The target is endonuclease YncB (thermonuclease family) from Ancylobacter.

Target sequence: MIRTAILLAALLASGTARAEIRVLDGDTIVVEHEHIRLVGFNAPETAHASCEAERRLGALAKARLTDLLLAACGPLDRAGASCMDLAREPRKDRYGRSLARLSLGGMDVAAILIGDRLAEPYVCPAGRCPRRLDWCRGKPGEAPP

Starting binder sequence: MSAREKARRILSRLSPEDRERVLDLVLAASEVGMSPAKVRTLLRAQLSEEDRRRFHAELVEEGGEELFRALKEEAERR

Here is the predicted structure of the unmutated complex.
Amino acid sequence: MIRTAILLAALLASGTARAEIRVLDGDTIVVEHEHIRLVGFNAPETAHASCEAERRLGALAKARLTDLLLAACGPLDRAGASCMDLAREPRKDRYGRSLARLSLGGMDVAAILIGDRLAEPYVCPAGRCPRRLDWCRGKPGEAPP
Amino acid sequence: MSAREKARRILSRLSPEDRERVLDLVLAASEVGMSPAKVRTLLRAQLSEEDRRRFHAELVEEGGEELFRALKEEAERR
Repeated sequence: MIRTAILLAALLASGTARAEIRVLDGDTIVVEHEHIRLVGFNAPETAHASCEAERRLGALAKARLTDLLLAACGPLDRAGASCMDLAREPRKDRYGRSLARLSLGGMDVAAILIGDRLAEPYVCPAGRCPRRLDWCRGKPGEAPP
Repeated sequence: MSAREKARRILSRLSPEDRERVLDLVLAASEVGMSPAKVRTLLRAQLSEEDRRRFHAELVEEGGEELFRALKEEAERR
């Protein structure tokens, strides 16, 4: 299916900018080709979860972030260019990701996810990162996937 | 149709991947106290286009608290 011809015609008709957004997990997105770690919070892991409870919460955090982006940006394969307020830090992390604080419609995404109990506050002063919350605390002995 | 029967009907008609995704989201949502209405919205966004189209009526149905409880019970039986 050739969507390139439609996009080319749209570009010729207006200066409307669009971007593809992918949500990798509850605290990581990709905008076009830029991998962005969202700062201010830490979401439960999915692929590297230590237990099933953590994996399920990570999946819910990812779903919640996706829902927030859909509401603010429309379809994520062609999101409006200005739907996100990304306050980027000047340096990338050791994995080459951008670090940015995300706001949507003036609402801080970190605050939303923390308030939903799907993330913990997480800051790394002077590059020193605290230990992450143990999302498996209440479920000792639960088998991993 | 009871909520339990409706939950089993929905789950039996989903792809295996979407079935597991639905059950996982229902358990996590229960743990954080998320409302059934918000859970239904998130589930619609997570299902494949085929499964969304197949189950659109069930996913928009009002009175979802009993369905959510029934889905939670099915997830706990896994």

All structures and binding outcomes here are computed predictions, not assay results.

The binder mutation D24Q is expected to reduce affinity sharply. In the starting design, D24 on helix 2 forms a salt bridge with target R55 and lies against R56. With glutamine, the model finds no reliable binding arrangement, which suggests that the negative charge matters beside these arginines.

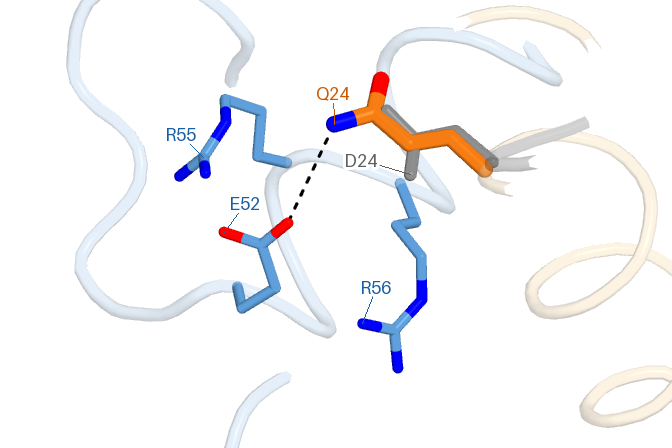
D24Q near target E52, R55 and R56, with the old side chain gray, the new one orange and the target's residues blue. Throughout, dashed lines are the polar contacts of just the one model drawn; the text goes by what most predictions agree on, which may be fewer bonds.

With L25F, predicted binding is greatly reduced. Binder L25, also on helix 2, rests against target A59 and L60, whereas the mutant has no dependable placement. Phenylalanine is still hydrophobic, but its rigid ring may be too bulky here.

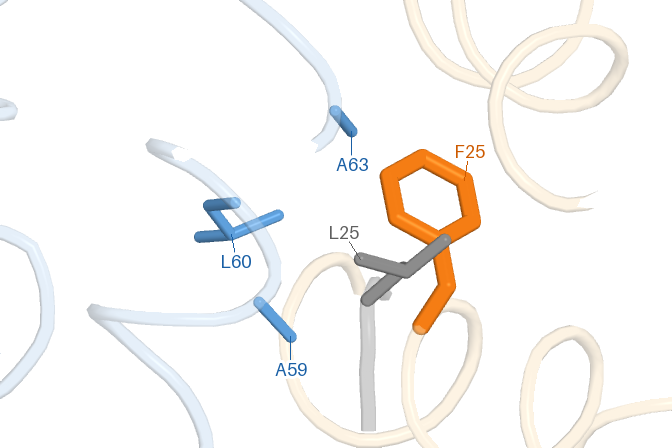
L25F beside target A59, L60 and A63.

M34Q ranks much worse than the start. Binder M34 reaches from a loop to target L60, a contact that suits its flexible, nonpolar chain. A polar amide is probably a poor partner for that leucine, and the mutant's position on the target is uncertain.

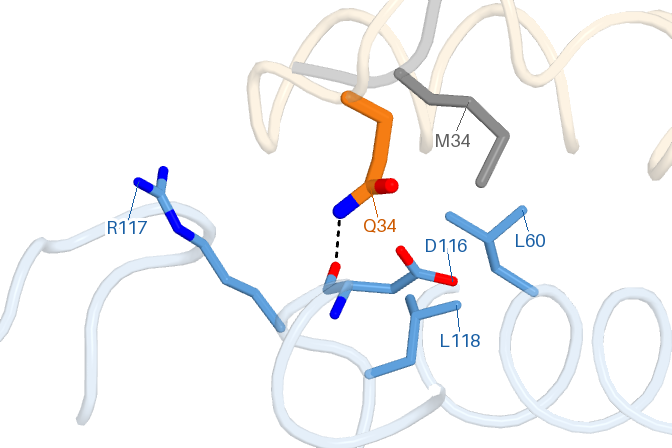
M34Q with target L60, D116, R117 and L118.

Q46L makes the design far less likely to bind, by the model. Binder Q46 on helix 3 touches target A63, and the leucine version yields no convincing complex. Leucine might seem a natural partner for alanine, so this contact alone does not explain the loss.

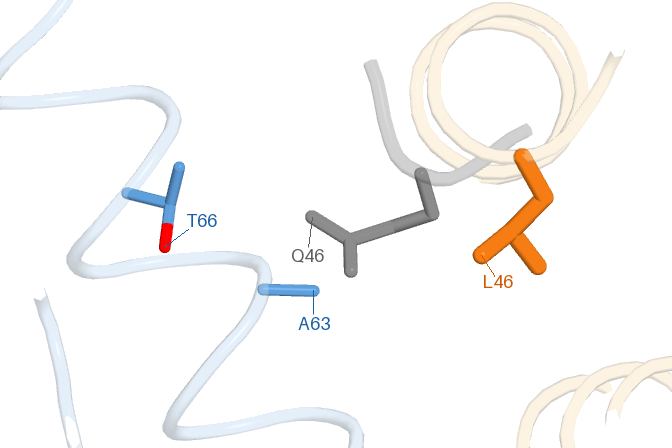
Q46L laid onto the starting pose, near target A63 and T66.

The predicted effect of D24W is strongly negative. Tryptophan adds bulk and cannot replace the salt bridge from binder D24 to target R55, and no credible pose emerges. Both replacements tried here remove the charge, making that the simplest explanation.

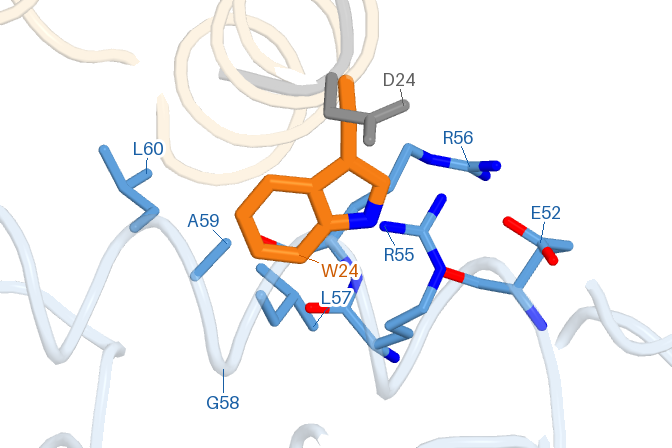
D24W laid onto the starting pose, among target residues including E52, R55 and R56.

L42I is expected to enhance affinity, and this design becomes the running best. On binder helix 3, L42 lies against target R64 and D67; isoleucine keeps those contacts and also reaches L60 and A63. The two side chains are isomers, so the gain probably comes from shape, with branching nearer the backbone fitting this nonpolar patch better.

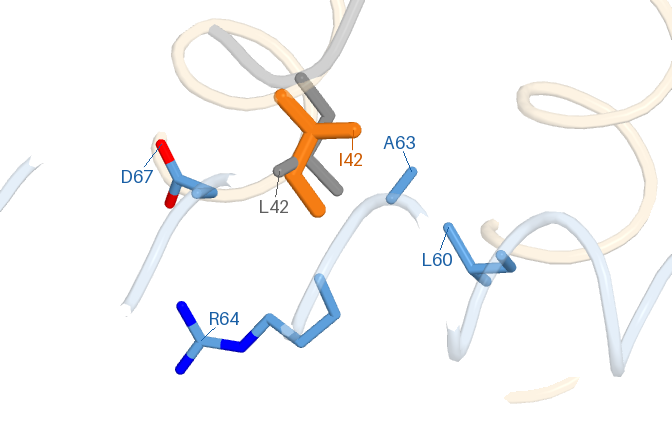
L42I with target L60, A63, R64 and D67.

A design combining D24E, L27K, A28D and V32S ranks far below the running best. On binder helix 2, L27 touches target R56, A28 nestles against R56, L57 and L60, and V32 meets R117 and L118. The mutations lengthen the acid at 24 and make these nonpolar sites charged or polar. The model cannot place the result reliably, though no single mutation can be blamed.

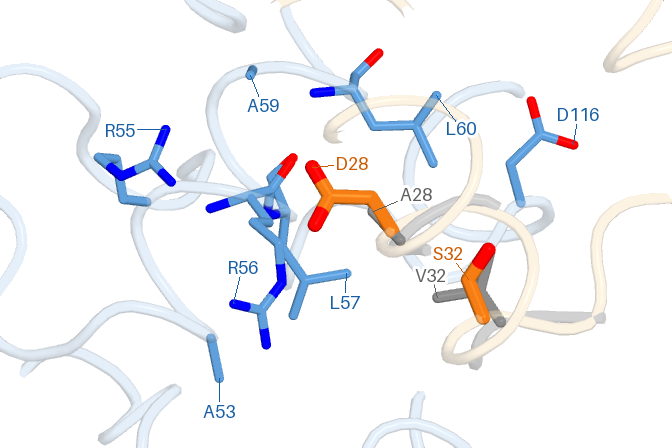
V32S and A28D laid onto the earlier pose, near target R56, L57, L60 and D116.

Together, L25I, V32N, K38H and I42F greatly reduce predicted binding. In the running best, binder K38 on helix 3 lies against the like-charged target R64 but forms a salt bridge with D116, which a mostly neutral histidine would struggle to keep. The other mutations alter hydrophobic contacts at binder positions 25, 32 and 42. Any of them could account for the lack of a trustworthy pose.

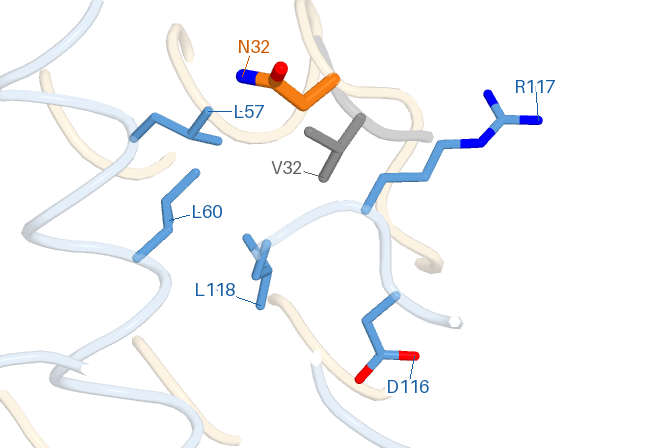
V32N with target L57, L60, D116, R117 and L118.

V32Y is expected to reduce affinity substantially. Tyrosine keeps the valine's contacts with target R117 and L118, adds L57 and P140, and hydrogen-bonds to the R117 backbone. However, the binder shifts. Although its E31 gains a salt bridge with target R56, its D24 loses R55 and R56, and its L27 loses R56. Local gains apparently do not make up for displacing the rest of the helix.

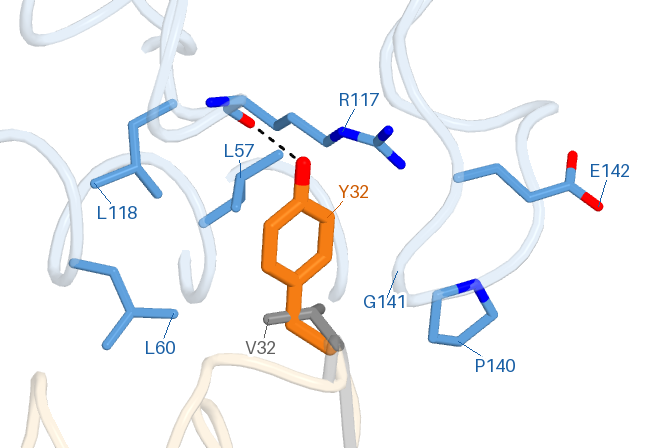
V32Y with the old binder laid onto the new pose, near target L57, R117, L118 and P140.

With D24E, A28R, V32S and I42L, the design is much less likely to bind, by the model, and has no well-defined pose. Arginine at binder position 28 would bring bulk and like charge toward target R56, while I42L undoes the earlier gain. These are plausible causes, but their effects cannot be separated from those of D24E and V32S.

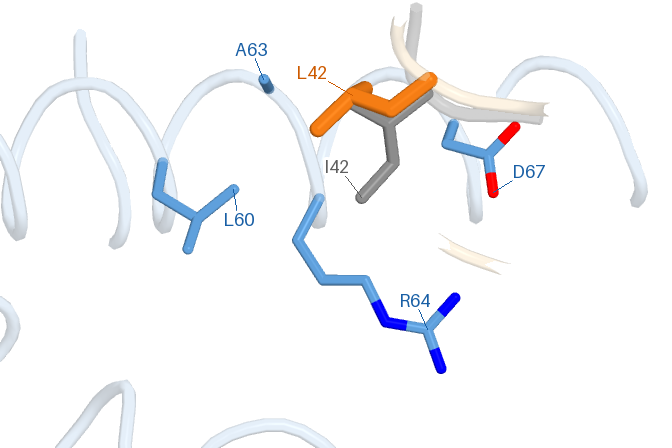
I42L laid onto the earlier pose, with target L60, A63, R64 and D67.

T41S improves predicted binding and joins L42I in the running best. At this position on binder helix 3, both threonine and serine hydrogen-bond to target D67. Serine keeps the hydroxyl and drops a methyl group, but the unchanged contact leaves the improvement unexplained.

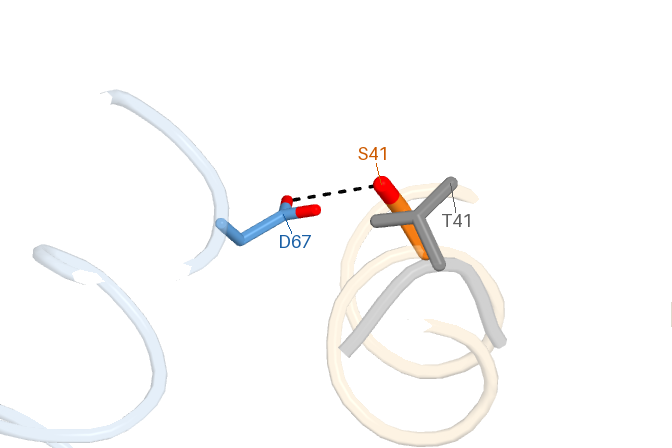
T41S beside target D67.

The design with V26T, Q46E, F55H and H56G ranks better, and all four mutations are carried forward. Binder E46 sits against target A63, which Q46 only grazes in the preceding best design, while binder I42 loses its contact with A63. Binder positions 26 (helix 2), 55 and 56 (helix 4) make no lasting contact with the target before or after. Q46E is the only one at the interface, but it is not tested alone and cannot take the credit.

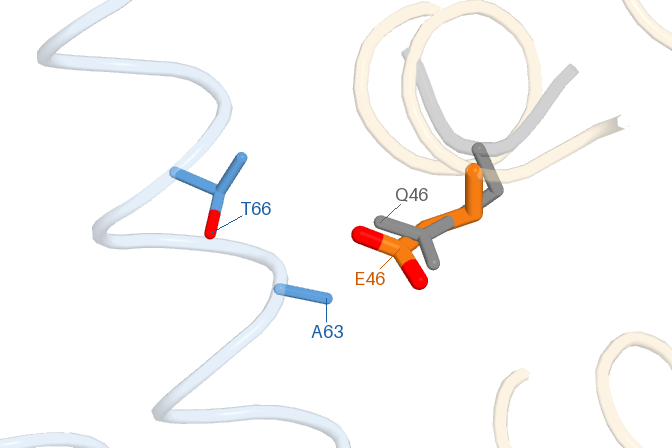
Q46E near target A63 and T66.

Combining A28I, A29F, I42R and E46V has a strongly negative predicted effect. The mutations enlarge two binder alanines on helix 2, of which A28 lies against target L60 and A29 just brushes it. They also put a positive charge at 42, beside target R64, and remove the acid at 46. Crowding or repulsion may be why no reliable complex is found.

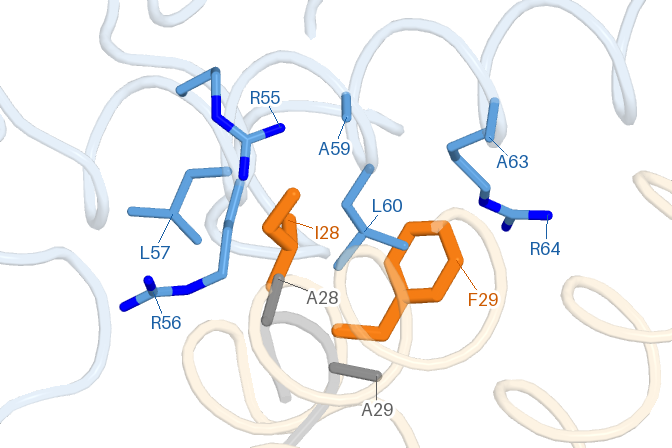
A28I and A29F laid onto the earlier pose, near target R56, L57, L60 and R64.

L27W leaves predicted binding essentially unchanged, so the running best keeps leucine. Tryptophan retains the contact with target R56 and adds A53. Binder D24 gains a salt bridge with R56 but also comes near the like-charged target E52, and binder A75 forms a backbone hydrogen bond to R56. The ring seems to fit without bringing a net benefit.

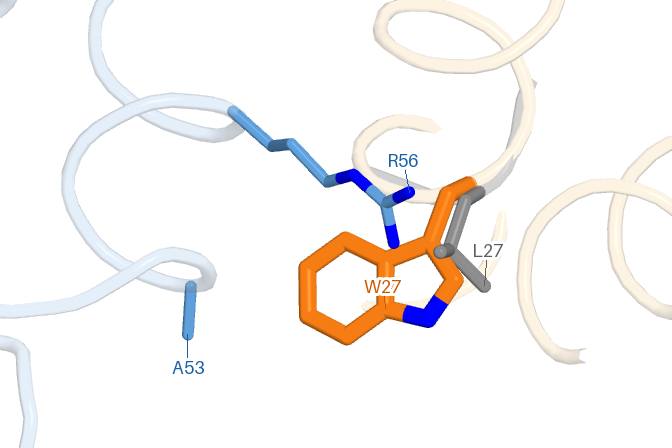
L27W with target A53 and R56.

L27Y ranks about level with the running best and is not kept. Like leucine, tyrosine lies against target R56. Binder D24 again gains a salt bridge with that arginine, while binder R78 approaches it with like charge, and the two effects may offset each other.

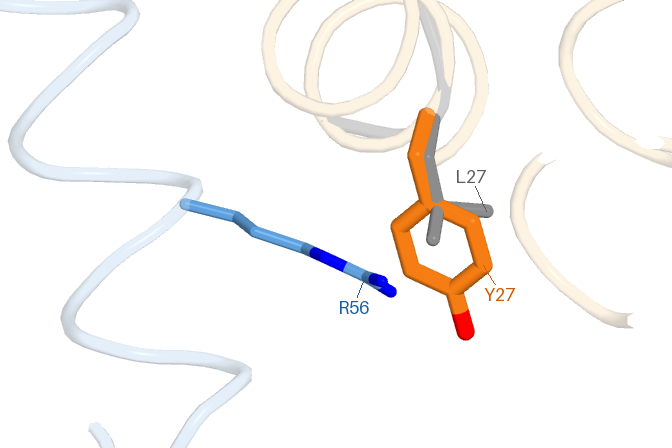
L27Y beside target R56.

The predicted effect of L27H is roughly neutral, and leucine stays. Histidine maintains the contact with target R56 and adds a hydrogen bond to it. A hydrogen bond often gains little when it merely replaces one to water, which may be the case here.

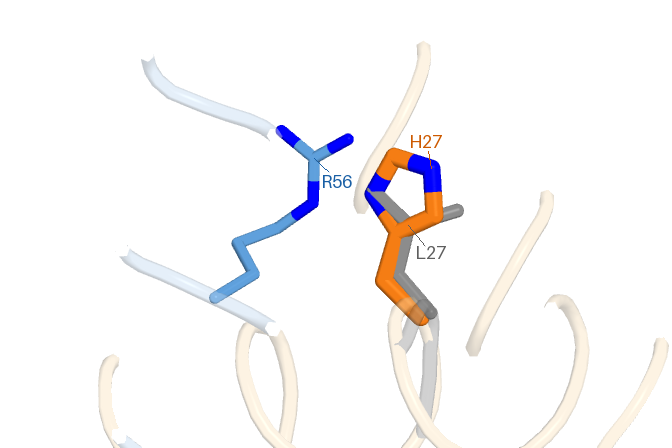
L27H beside target R56.

A28I on its own is expected to reduce affinity greatly. Binder A28 fits against target R56, L57 and L60; isoleucine keeps R56 and L60 but loses L57, and the binder moves. New contacts appear, such as binder A45 with target T66, but binder D24 and L27 lose their hold on the target arginines, as with V32Y. The larger side chain probably prevents helix 2 from seating closely.

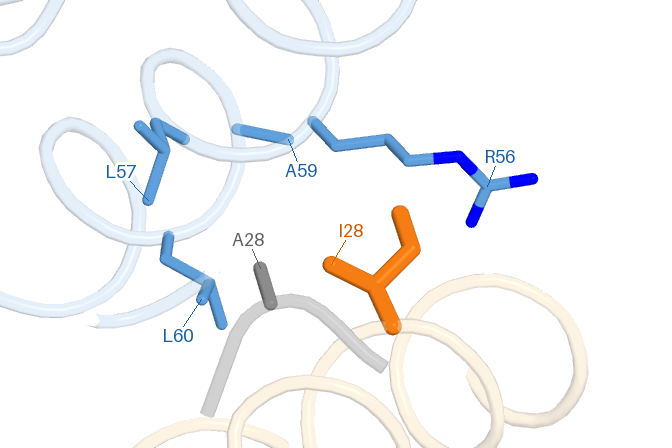
A28I with target R56, L57, A59 and L60.

The best design overall carries V26T, T41S, L42I, Q46E, F55H and H56G. It ranks far better than the start, and its interface is predicted with confidence.

Final binder sequence: MSAREKARRILSRLSPEDRERVLDLTLAASEVGMSPAKVRSILRAELSEEDRRRHGAELVEEGGEELFRALKEEAERR

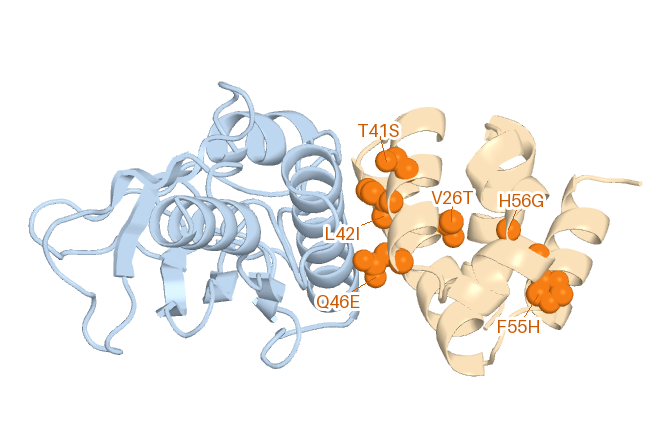
The final complex, with the target pale blue, the binder pale orange and the side chains that differ from the start as orange spheres.

The predictions favor a binder that covers the nonpolar patch around target L60 with closely fitting side chains: leucine at 25, alanine at 28, methionine at 34 and isoleucine at 42, with valine at 32 against target R117 and L118. Around this core, they favor aspartate at 24 for target R55 and serine at 41 for target D67. The best design also has lysine at 38 paired with target D116 and glutamate at 46 against target A63, though neither is tested in isolation. Binder position 27 is tolerant, accepting leucine or an aromatic ring beside target R56.

By the model, the changes to avoid are removing the charge at 24, adding bulk at 25, 28 or 32, and placing glutamine at 34 or leucine at 46. Extra contacts are no guarantee of better predicted binding, especially when they pull binder helix 2 away from target R55 and R56.